Scientist: The target is a DUF1476 domain-containing protein from Alphaproteobacteria: MSTFNDREDAFEAKYAHDEALKFKAQARRNKALALWAADKLGLTGADVDAYALALIEADLEEGGDQDVFRKLKADFEAKGVDVSEHRIRRTMDELLEEAVKSLKSQA

The starting design is a 72-residue minibinder: PKYPMSKKRRVFLYEAVGDLLGEEFGDLIYKILMENSGVEFSDEEIKEIFRKVLELNQEEFLKFLLNKIKQN

A model of the two together, with the target as the first chain:
């Protein structure tokens, strides 16, 4: 089974644990995504940290992942960085999956 | 309008503080957020809190956050 705390926690509590894991994974995904994007955008130092928080702010909006995607696309277009929409979405998915795996291995 | 900080926002703030100001300090901040989970903030205040993580050191951020909690 892929759950950390057994299925009973998932089914009985409406699951603060699963939501916390989800939100931690999203936060870690946003950091990894910011590092990936900053390299393509030519950002360094404190500007990378600022970009990571800007992605967090986008993820806090009602659209969530869609707002993160739109920000990345707009920023790449503004700098003339040639990254497709498909590549952005795939990278977001891959980095989220990696964040989930990392958090589960640390439990 | 003001609302209590959502679980998503608390976790995101916890992770950001841990990343930028240190994991042990992040744990302290998260405890404070949990102990004050009913305190209400506007969207503008939430954005301000996240931006202060970039601007402030540990002592300054703690003072800022506690003051925001006290004001609300």
């Amino acid at each position: 089974m892929s759950t950390f705390n057994d299925r009973e926690d998932a089914f009985e509590a409406k699951y603060a644990h699963d939501e916390a894991l989800k939100f931690k994974a999203q936060a870690r995904r946003n950091k990894a995504l910011a590092l990936w994007a900053a390299d393509k955008l030519g950002l360094t130092g404190a500007d990378v940290d600022a970009y990571a928080l800007a992605l967090i702010e986008a993820d806090l909006e009602e659209g969530g992942d869609q707002d993160v995607f739109r920000k990345l696309k707009a920023d790449f277009e503004a700098k003339g960085v040639d990254v497709s929409e498909h590549r952005i979405r795939r990278t977001m998915d891959e980095l989220l999956e990696e964040a989930v795996k990392s958090l589960k291995s640390q439990a | 309008p003001k609302y209590p900080m959502s679980k998503k926002r608390r976790v995101f703030l916890y992770e950001a503080v841990g990343d930028l100001l240190g994991e042990e300090f992040g744990d302290l901040i998260y405890k404070i957020l949990m102990e004050n989970s009913g305190v209400e903030f506007s969207d503008e205040e939430i954005k301000e809190i996240f931006r202060k993580v970039l601007e402030l050191n540990q002592e300054e951020f703690l003072k800022f956050l506690l003051n925001k909690i006290k004001q609300n």

Where do they meet?

Colleague: On a mostly helical site, where the target's Phe23, Ala27, Leu53, Ile56 and Leu60 form a hydrophobic surface bordered by charged residues. The binder covers it with its first and third helices. The structures are computed, not measured, and so are the binding changes, which reflect how a prediction model rates each variant's interface.

Scientist: Is swapping the binder's aspartate 19 to threonine likely to make it stickier?

Colleague: No, likely less sticky. Asp19, in the first helix, only grazes the target's Lys31, and the threonine candidate has no reliable pose. Losing a negative charge near that lysine may be the cost. The starting design remains our reference, the best so far.

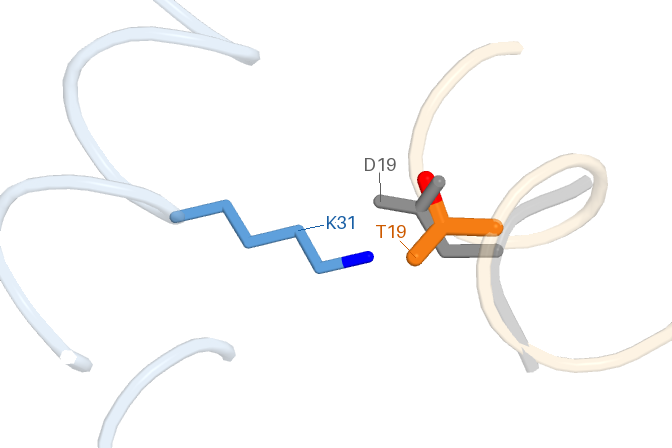
Aspartate 19 to threonine beside the target's Lys31, with the old side chain gray, the new one orange and target residues blue. Only one of the repeated predictions is pictured each time, with dashes for its possible hydrogen bonds; the text follows the consensus of the predictions, so the two can differ.

Scientist: After alanine 16 to threonine, how well does it bind?

Colleague: Probably about as well as before. Ala16, in the first helix, brushes the target's Leu53 and Ile56, while threonine brushes only Ile56. Elsewhere, the binder's Lys47 loses its salt bridge to the target's Glu61, and its Leu54 leaves the target's Ala50, with no evident penalty. The swap is not kept.

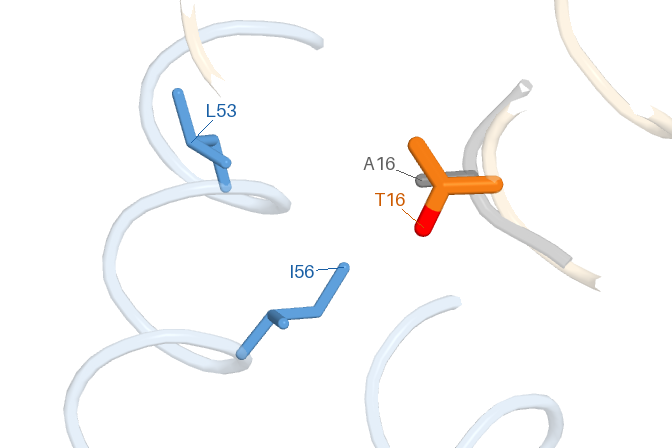
Alanine 16 to threonine, with the target's Leu53 and Ile56.

Scientist: Is phenylalanine 12 to tyrosine, with glutamate 15 to aspartate, an improvement over the reference?

Colleague: No, it's a predicted step backward. Both sit in the first helix. Phe12 nestles among the target's Phe23, Gln26, Ala27, Ile56, Asp59 and Leu60, while Glu15 forms a salt bridge with the target's Arg28. The candidate cannot be placed with confidence. An added hydroxyl may suit that greasy pocket poorly, or the shorter acid may fall short of the arginine.

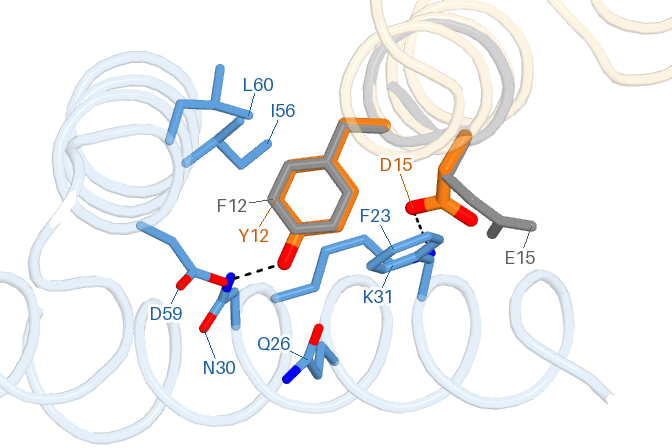
Phenylalanine 12 to tyrosine and glutamate 15 to aspartate, with target residues including Phe23, Ile56 and Leu60.

Scientist: What is the expected effect of valine 11 to leucine plus aspartate 19 to serine?

Colleague: They are expected to diminish binding greatly. Val11, in the first helix, rests against the target's Phe23 and Lys24, and no dependable pose emerges after the swaps. Leucine might crowd that spot, while serine again removes the charge near the target's Lys31. Their effects can't be separated here.

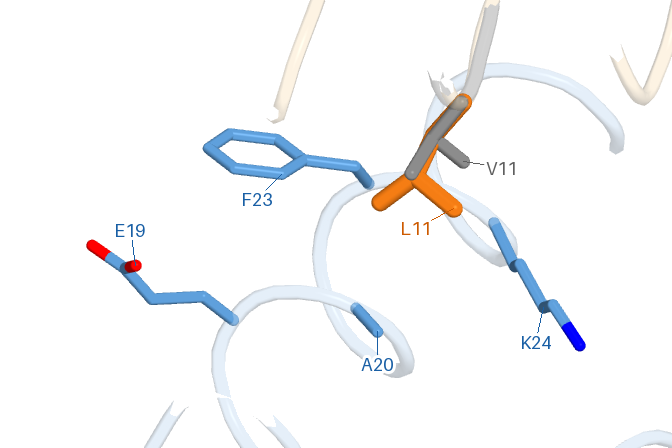
Valine 11 to leucine, overlaid on the reference pose, near the target's Ala20, Phe23 and Lys24.

Scientist: If I introduce phenylalanine 12 to alanine with glutamate 15 to aspartate, does binding go down?

Colleague: Yes, predicted binding drops sharply, leaving no trustworthy pose. The earlier candidate with tyrosine carries the same aspartate and suffers less, which suggests that stripping the ring from position 12 is especially costly. Alanine's methyl group would leave most of the pocket empty.

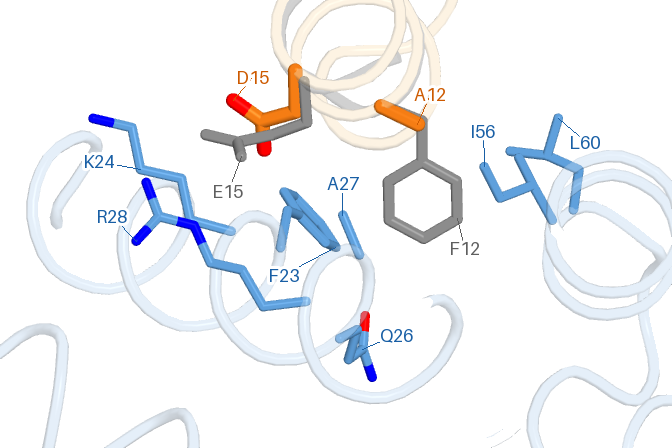
Phenylalanine 12 to alanine and glutamate 15 to aspartate, overlaid on the reference pose, with the target's Phe23, Ala27, Arg28 and Leu60.

Scientist: What are phenylalanine 12 to isoleucine and phenylalanine 50 to lysine likely to do together?

Colleague: Likely diminish binding severely. Phe50, in the third helix, lies against the target's Ile56 and Leu60, which the binder's Phe12 also touches. The new contacts are uncertain, but both rings are gone, and lysine would bring a charge onto a hydrophobic surface.

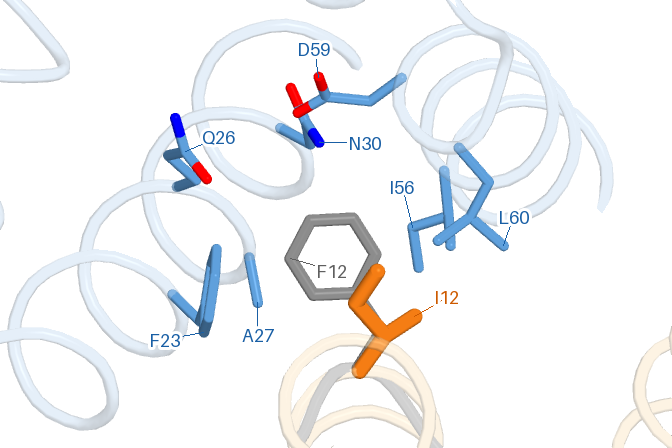
Phenylalanine 12 to isoleucine, overlaid on the reference pose, among the target's Phe23, Ile56 and Leu60.

Scientist: Would lysine 8 to tyrosine with phenylalanine 50 to isoleucine make the binder stickier?

Colleague: No, likely far less sticky. From the first helix, Lys8 lies along the target's Phe23 and Leu60 and holds its Asp59 through a salt bridge and a backbone hydrogen bond. The candidate finds no convincing placement. Tyrosine cannot supply that charge, and isoleucine may not fill the space Phe50 leaves.

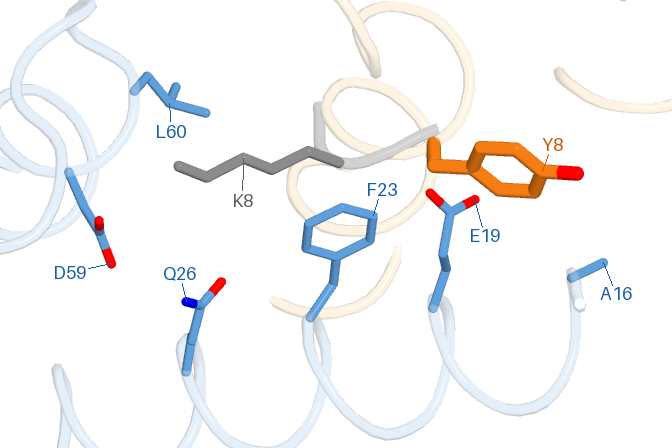
Lysine 8 to tyrosine, overlaid on the reference pose, with the target's Phe23, Asp59 and Leu60.

Scientist: How well does it bind after lysine 47 to tyrosine and leucine 54 to isoleucine?

Colleague: Probably much less well. In the third helix, Lys47 pairs with the target's Glu61, and Leu54 touches the target's Asp49, Ala50 and Leu53. No reliable pose shows what replaces these contacts. The Thr16 candidate loses the same salt bridge harmlessly, so tyrosine's bulk or isoleucine's branching near the backbone may matter more.

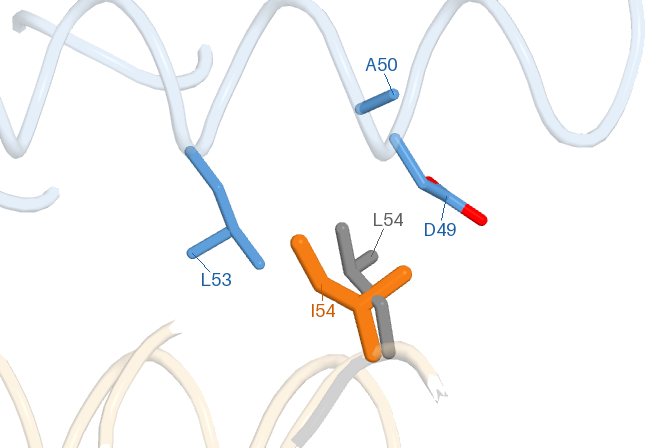
Leucine 54 to isoleucine, overlaid on the reference pose, beside the target's Asp49, Ala50 and Leu53.

Scientist: Is phenylalanine 12 to serine, on its own, an improvement?

Colleague: No, it's predicted to be a large step backward, with the binder's placement in doubt. This swap isolates position 12. A small, polar serine presumably cannot replace the ring's broad contact with the target's Phe23, Ala27 and Leu60.

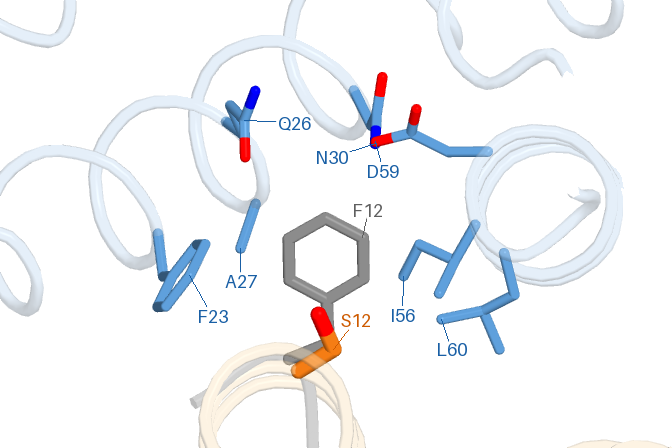
Phenylalanine 12 to serine, with the target's Phe23, Ala27, Ile56 and Leu60.

Scientist: What effect should I expect from phenylalanine 12 to aspartate?

Colleague: It is expected to diminish binding greatly. There is no credible pose to inspect, but the swap would trade the ring's packing for a negative charge in a largely nonpolar pocket, where the target's Asp59 could also repel it.

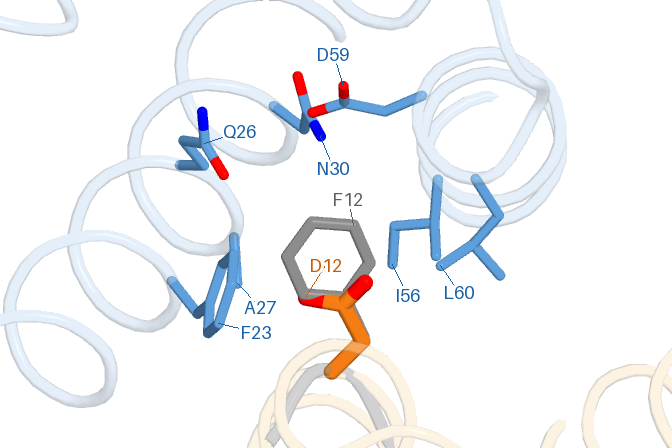
Phenylalanine 12 to aspartate, overlaid on the reference pose, with the target's Phe23, Asp59 and Leu60.

Scientist: If I combine lysine 7 to arginine with phenylalanine 50 to alanine, does binding go down?

Colleague: Yes, it drops steeply in the prediction. Lys7, in the first helix, hydrogen bonds to the backbone of the target's Ala16 and lies against its Glu19, Ala20 and Phe23. The new arrangement is unresolved. Arginine keeps the charge whereas alanine removes a whole ring, so I suspect position 50, though this pair can't prove it.

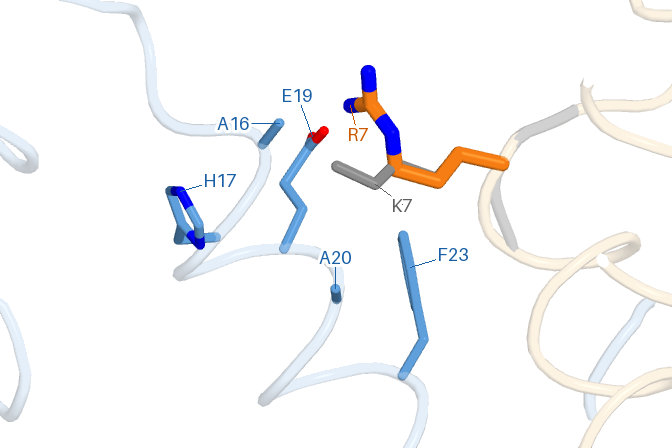
Lysine 7 to arginine, overlaid on the reference pose, near the target's Ala16, Glu19 and Phe23.

Scientist: What's phenylalanine 12 to leucine, with arginine 51 to asparagine, likely to do?

Colleague: Likely weaken binding a great deal, and no firm pose results. Leucine is hydrophobic but lacks phenylalanine's flat face. Asparagine cannot keep the salt bridge from Arg51, in the third helix, to the target's Glu57. Either could contribute, and the reference is still the starting design.

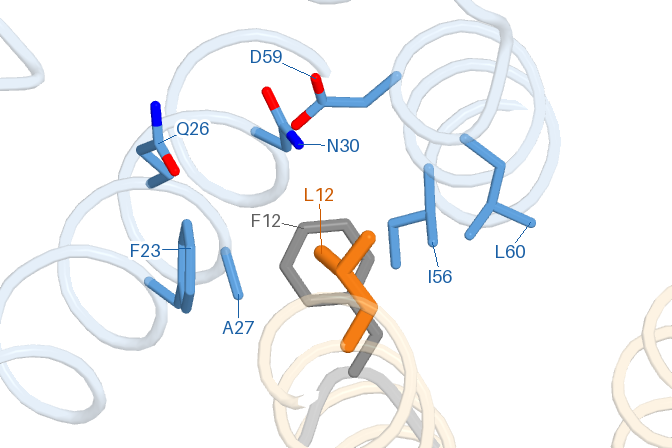
Phenylalanine 12 to leucine, among the target's Phe23, Gln26, Ile56 and Leu60.

Scientist: Is leucine 54 to tyrosine likely to make the binder stickier?

Colleague: Yes, likely much stickier. Tyrosine keeps leucine's contacts with the target's Asp49 and Leu53, gives up Ala50 and reaches Ile56. The binder's Glu15 now also meets the target's Lys24, and its Arg51 meets the target's Leu53. Meanwhile, the binder's Phe12 and Leu20 lose touch with the target's Ile56 and Asp49, respectively. The larger ring plausibly covers this end of the site better than leucine or isoleucine. This candidate becomes the reference.

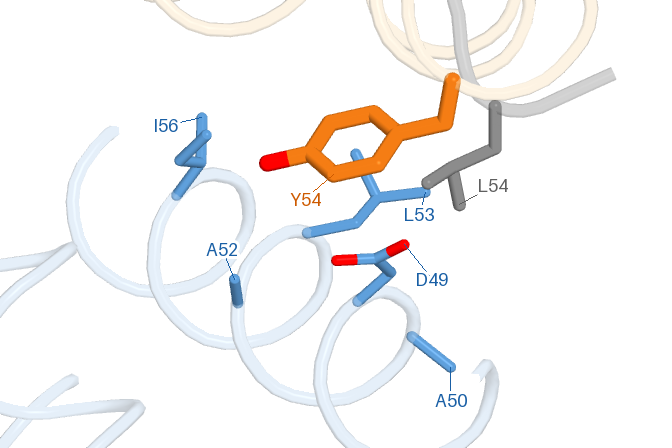
Leucine 54 to tyrosine, with the target's Asp49, Leu53 and Ile56.

Scientist: After arginine 9 to aspartate and phenylalanine 50 to valine, how well does that reference bind?

Colleague: Probably far less well, with no dependable pose. Arg9, in the first helix, only skims the target's Leu60, but reversing its charge could be unfavorable near an acidic stretch of the target. Valine may also be too small to cover the target's Ile56 and Leu60 as Phe50 does.

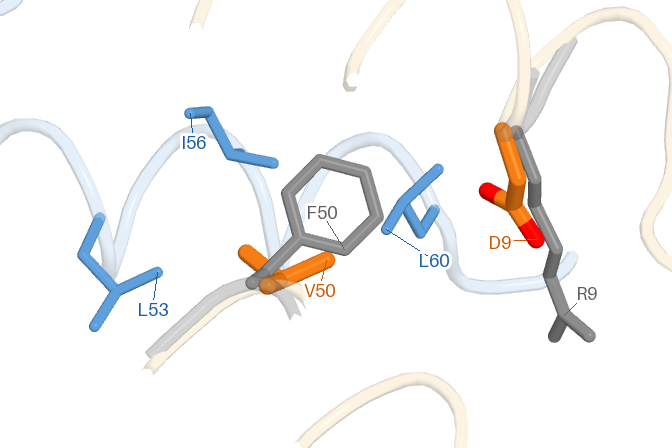
Phenylalanine 50 to valine and arginine 9 to aspartate, overlaid on the reference pose, with the target's Leu53, Ile56 and Leu60.

Scientist: Does arginine 9 to valine with phenylalanine 50 to tyrosine improve on the reference?

Colleague: No, it's a large predicted step backward. Like the residues they replace, Val9 skims the target's Leu60 and Tyr50 covers its Ile56 and Leu60. The binder's Lys47 loses its bridge to the target's Glu61, and its Tyr54 slips off the target's Ile56. Those modest changes don't explain so large a fall.

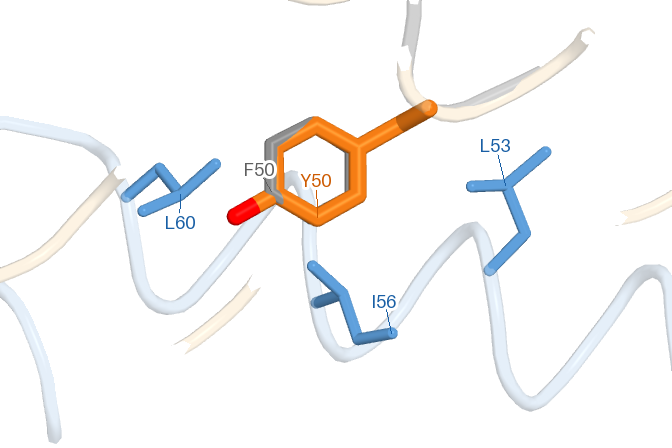
Phenylalanine 50 to tyrosine, beside the target's Leu53, Ile56 and Leu60.

Scientist: What is the expected effect of tyrosine 54 to leucine plus glutamine 58 to arginine?

Colleague: They are expected to diminish binding greatly. Leucine retains the target's Asp49 and Leu53 but misses Ile56, and the binder's Asp19 loses contact with the target's Lys31. Gains elsewhere, including a salt bridge from the binder's Arg51 to the target's Glu57, don't compensate. Position 58, in the fourth helix, makes no lasting target contact with either side chain, so losing the tyrosine is the likelier cause.

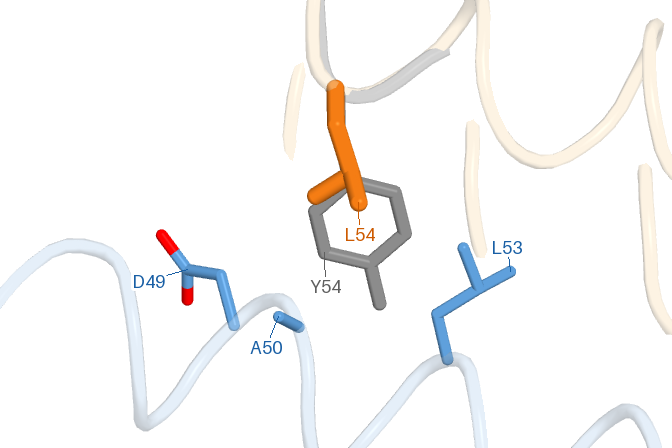
Tyrosine 54 to leucine, with the reference binder overlaid on the new pose, near the target's Asp49, Ala50 and Leu53.

Scientist: If I introduce glutamate 15 to aspartate and phenylalanine 50 to isoleucine, does binding go down?

Colleague: Yes, modelled binding falls heavily, and the pose becomes uncertain. In the reference, Glu15 lies against the target's Lys24 and Ala27 while pairing with its Arg28. A shorter acid may strain that pairing, and isoleucine may cover less of the target than Phe50 does. Neither swap appears alone, so the blame can't be divided.

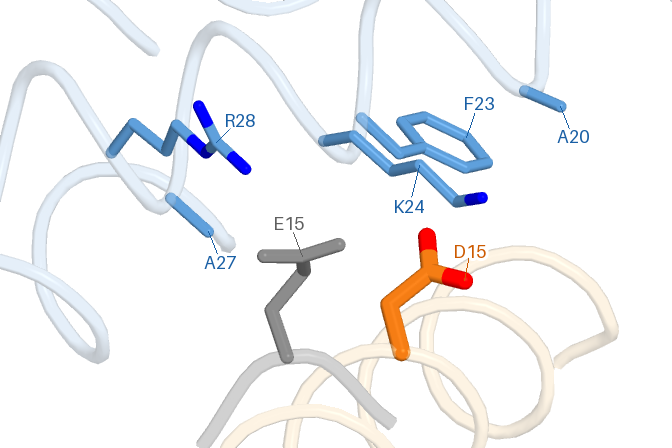
Glutamate 15 to aspartate, with the target's Lys24, Ala27 and Arg28.

Scientist: What are lysine 7 to leucine and tyrosine 14 to glutamine likely to do?

Colleague: Likely enhance binding. Leu7 keeps lysine's contacts with the target's Glu19 and Phe23 but leaves Ala20, which the binder's Val11 picks up. Position 14, also in the first helix, just grazes the target's Lys24 before and after. Leucine may suit the neighboring aromatic ring, but neither swap can take sole credit. The binder's Tyr54 also loses the target's Ile56, so that contact alone probably doesn't explain tyrosine's advantage. Both swaps are kept.

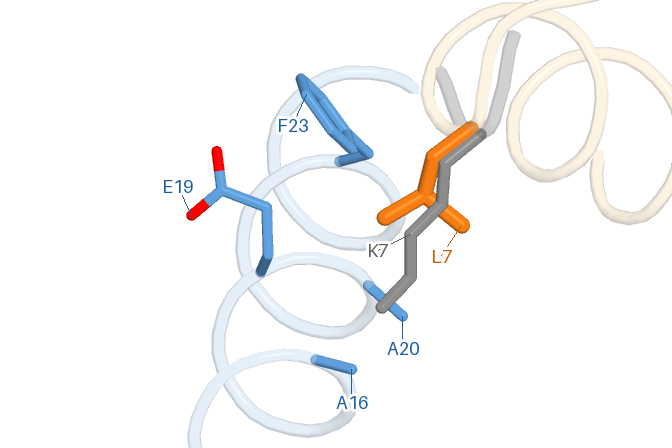
Lysine 7 to leucine, with the target's Ala16, Glu19, Ala20 and Phe23.

Scientist: Which candidate ranks best overall?

Colleague: The one combining lysine 7 to leucine, tyrosine 14 to glutamine and leucine 54 to tyrosine. It has a confidently modelled interface and is predicted to bind far better than the start: PKYPMSLKRRVFLQEAVGDLLGEEFGDLIYKILMENSGVEFSDEEIKEIFRKVYELNQEEFLKFLLNKIKQN

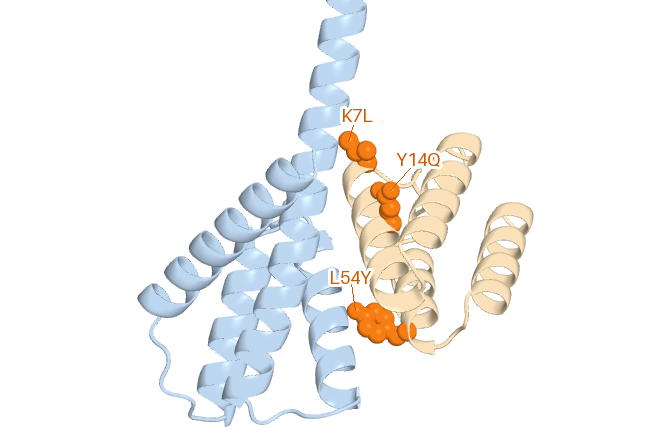
The whole final complex, with the target pale blue, the binder pale orange and its changed side chains, Leu7, Gln14 and Tyr54, as orange spheres.

Scientist: So what does this target want from a binder?

Colleague: The predictions favor aromatic side chains across its hydrophobic surface: Phe12 against the target's Phe23, Ala27 and Leu60, Phe50 against its Ile56 and Leu60, and Tyr54 against its Asp49 and Leu53. The evidence is firmest at positions 12 and 54, where swaps occur alone. The binder's Leu7 and Val11 extend the nonpolar cover around the target's Phe23, though Leu7 is favored only in company with Gln14.

Around the rim, the favored design matches charges, with the binder's Lys8, Glu15, Asp19 and Lys47 pairing with the target's Asp59, Arg28, Lys31 and Glu61, respectively. The predictions argue against small or charged residues at position 12 and against removing the acid at 19. They also disfavor every candidate that shortens Glu15 or replaces Phe50, even with tyrosine, although those swaps always come with another.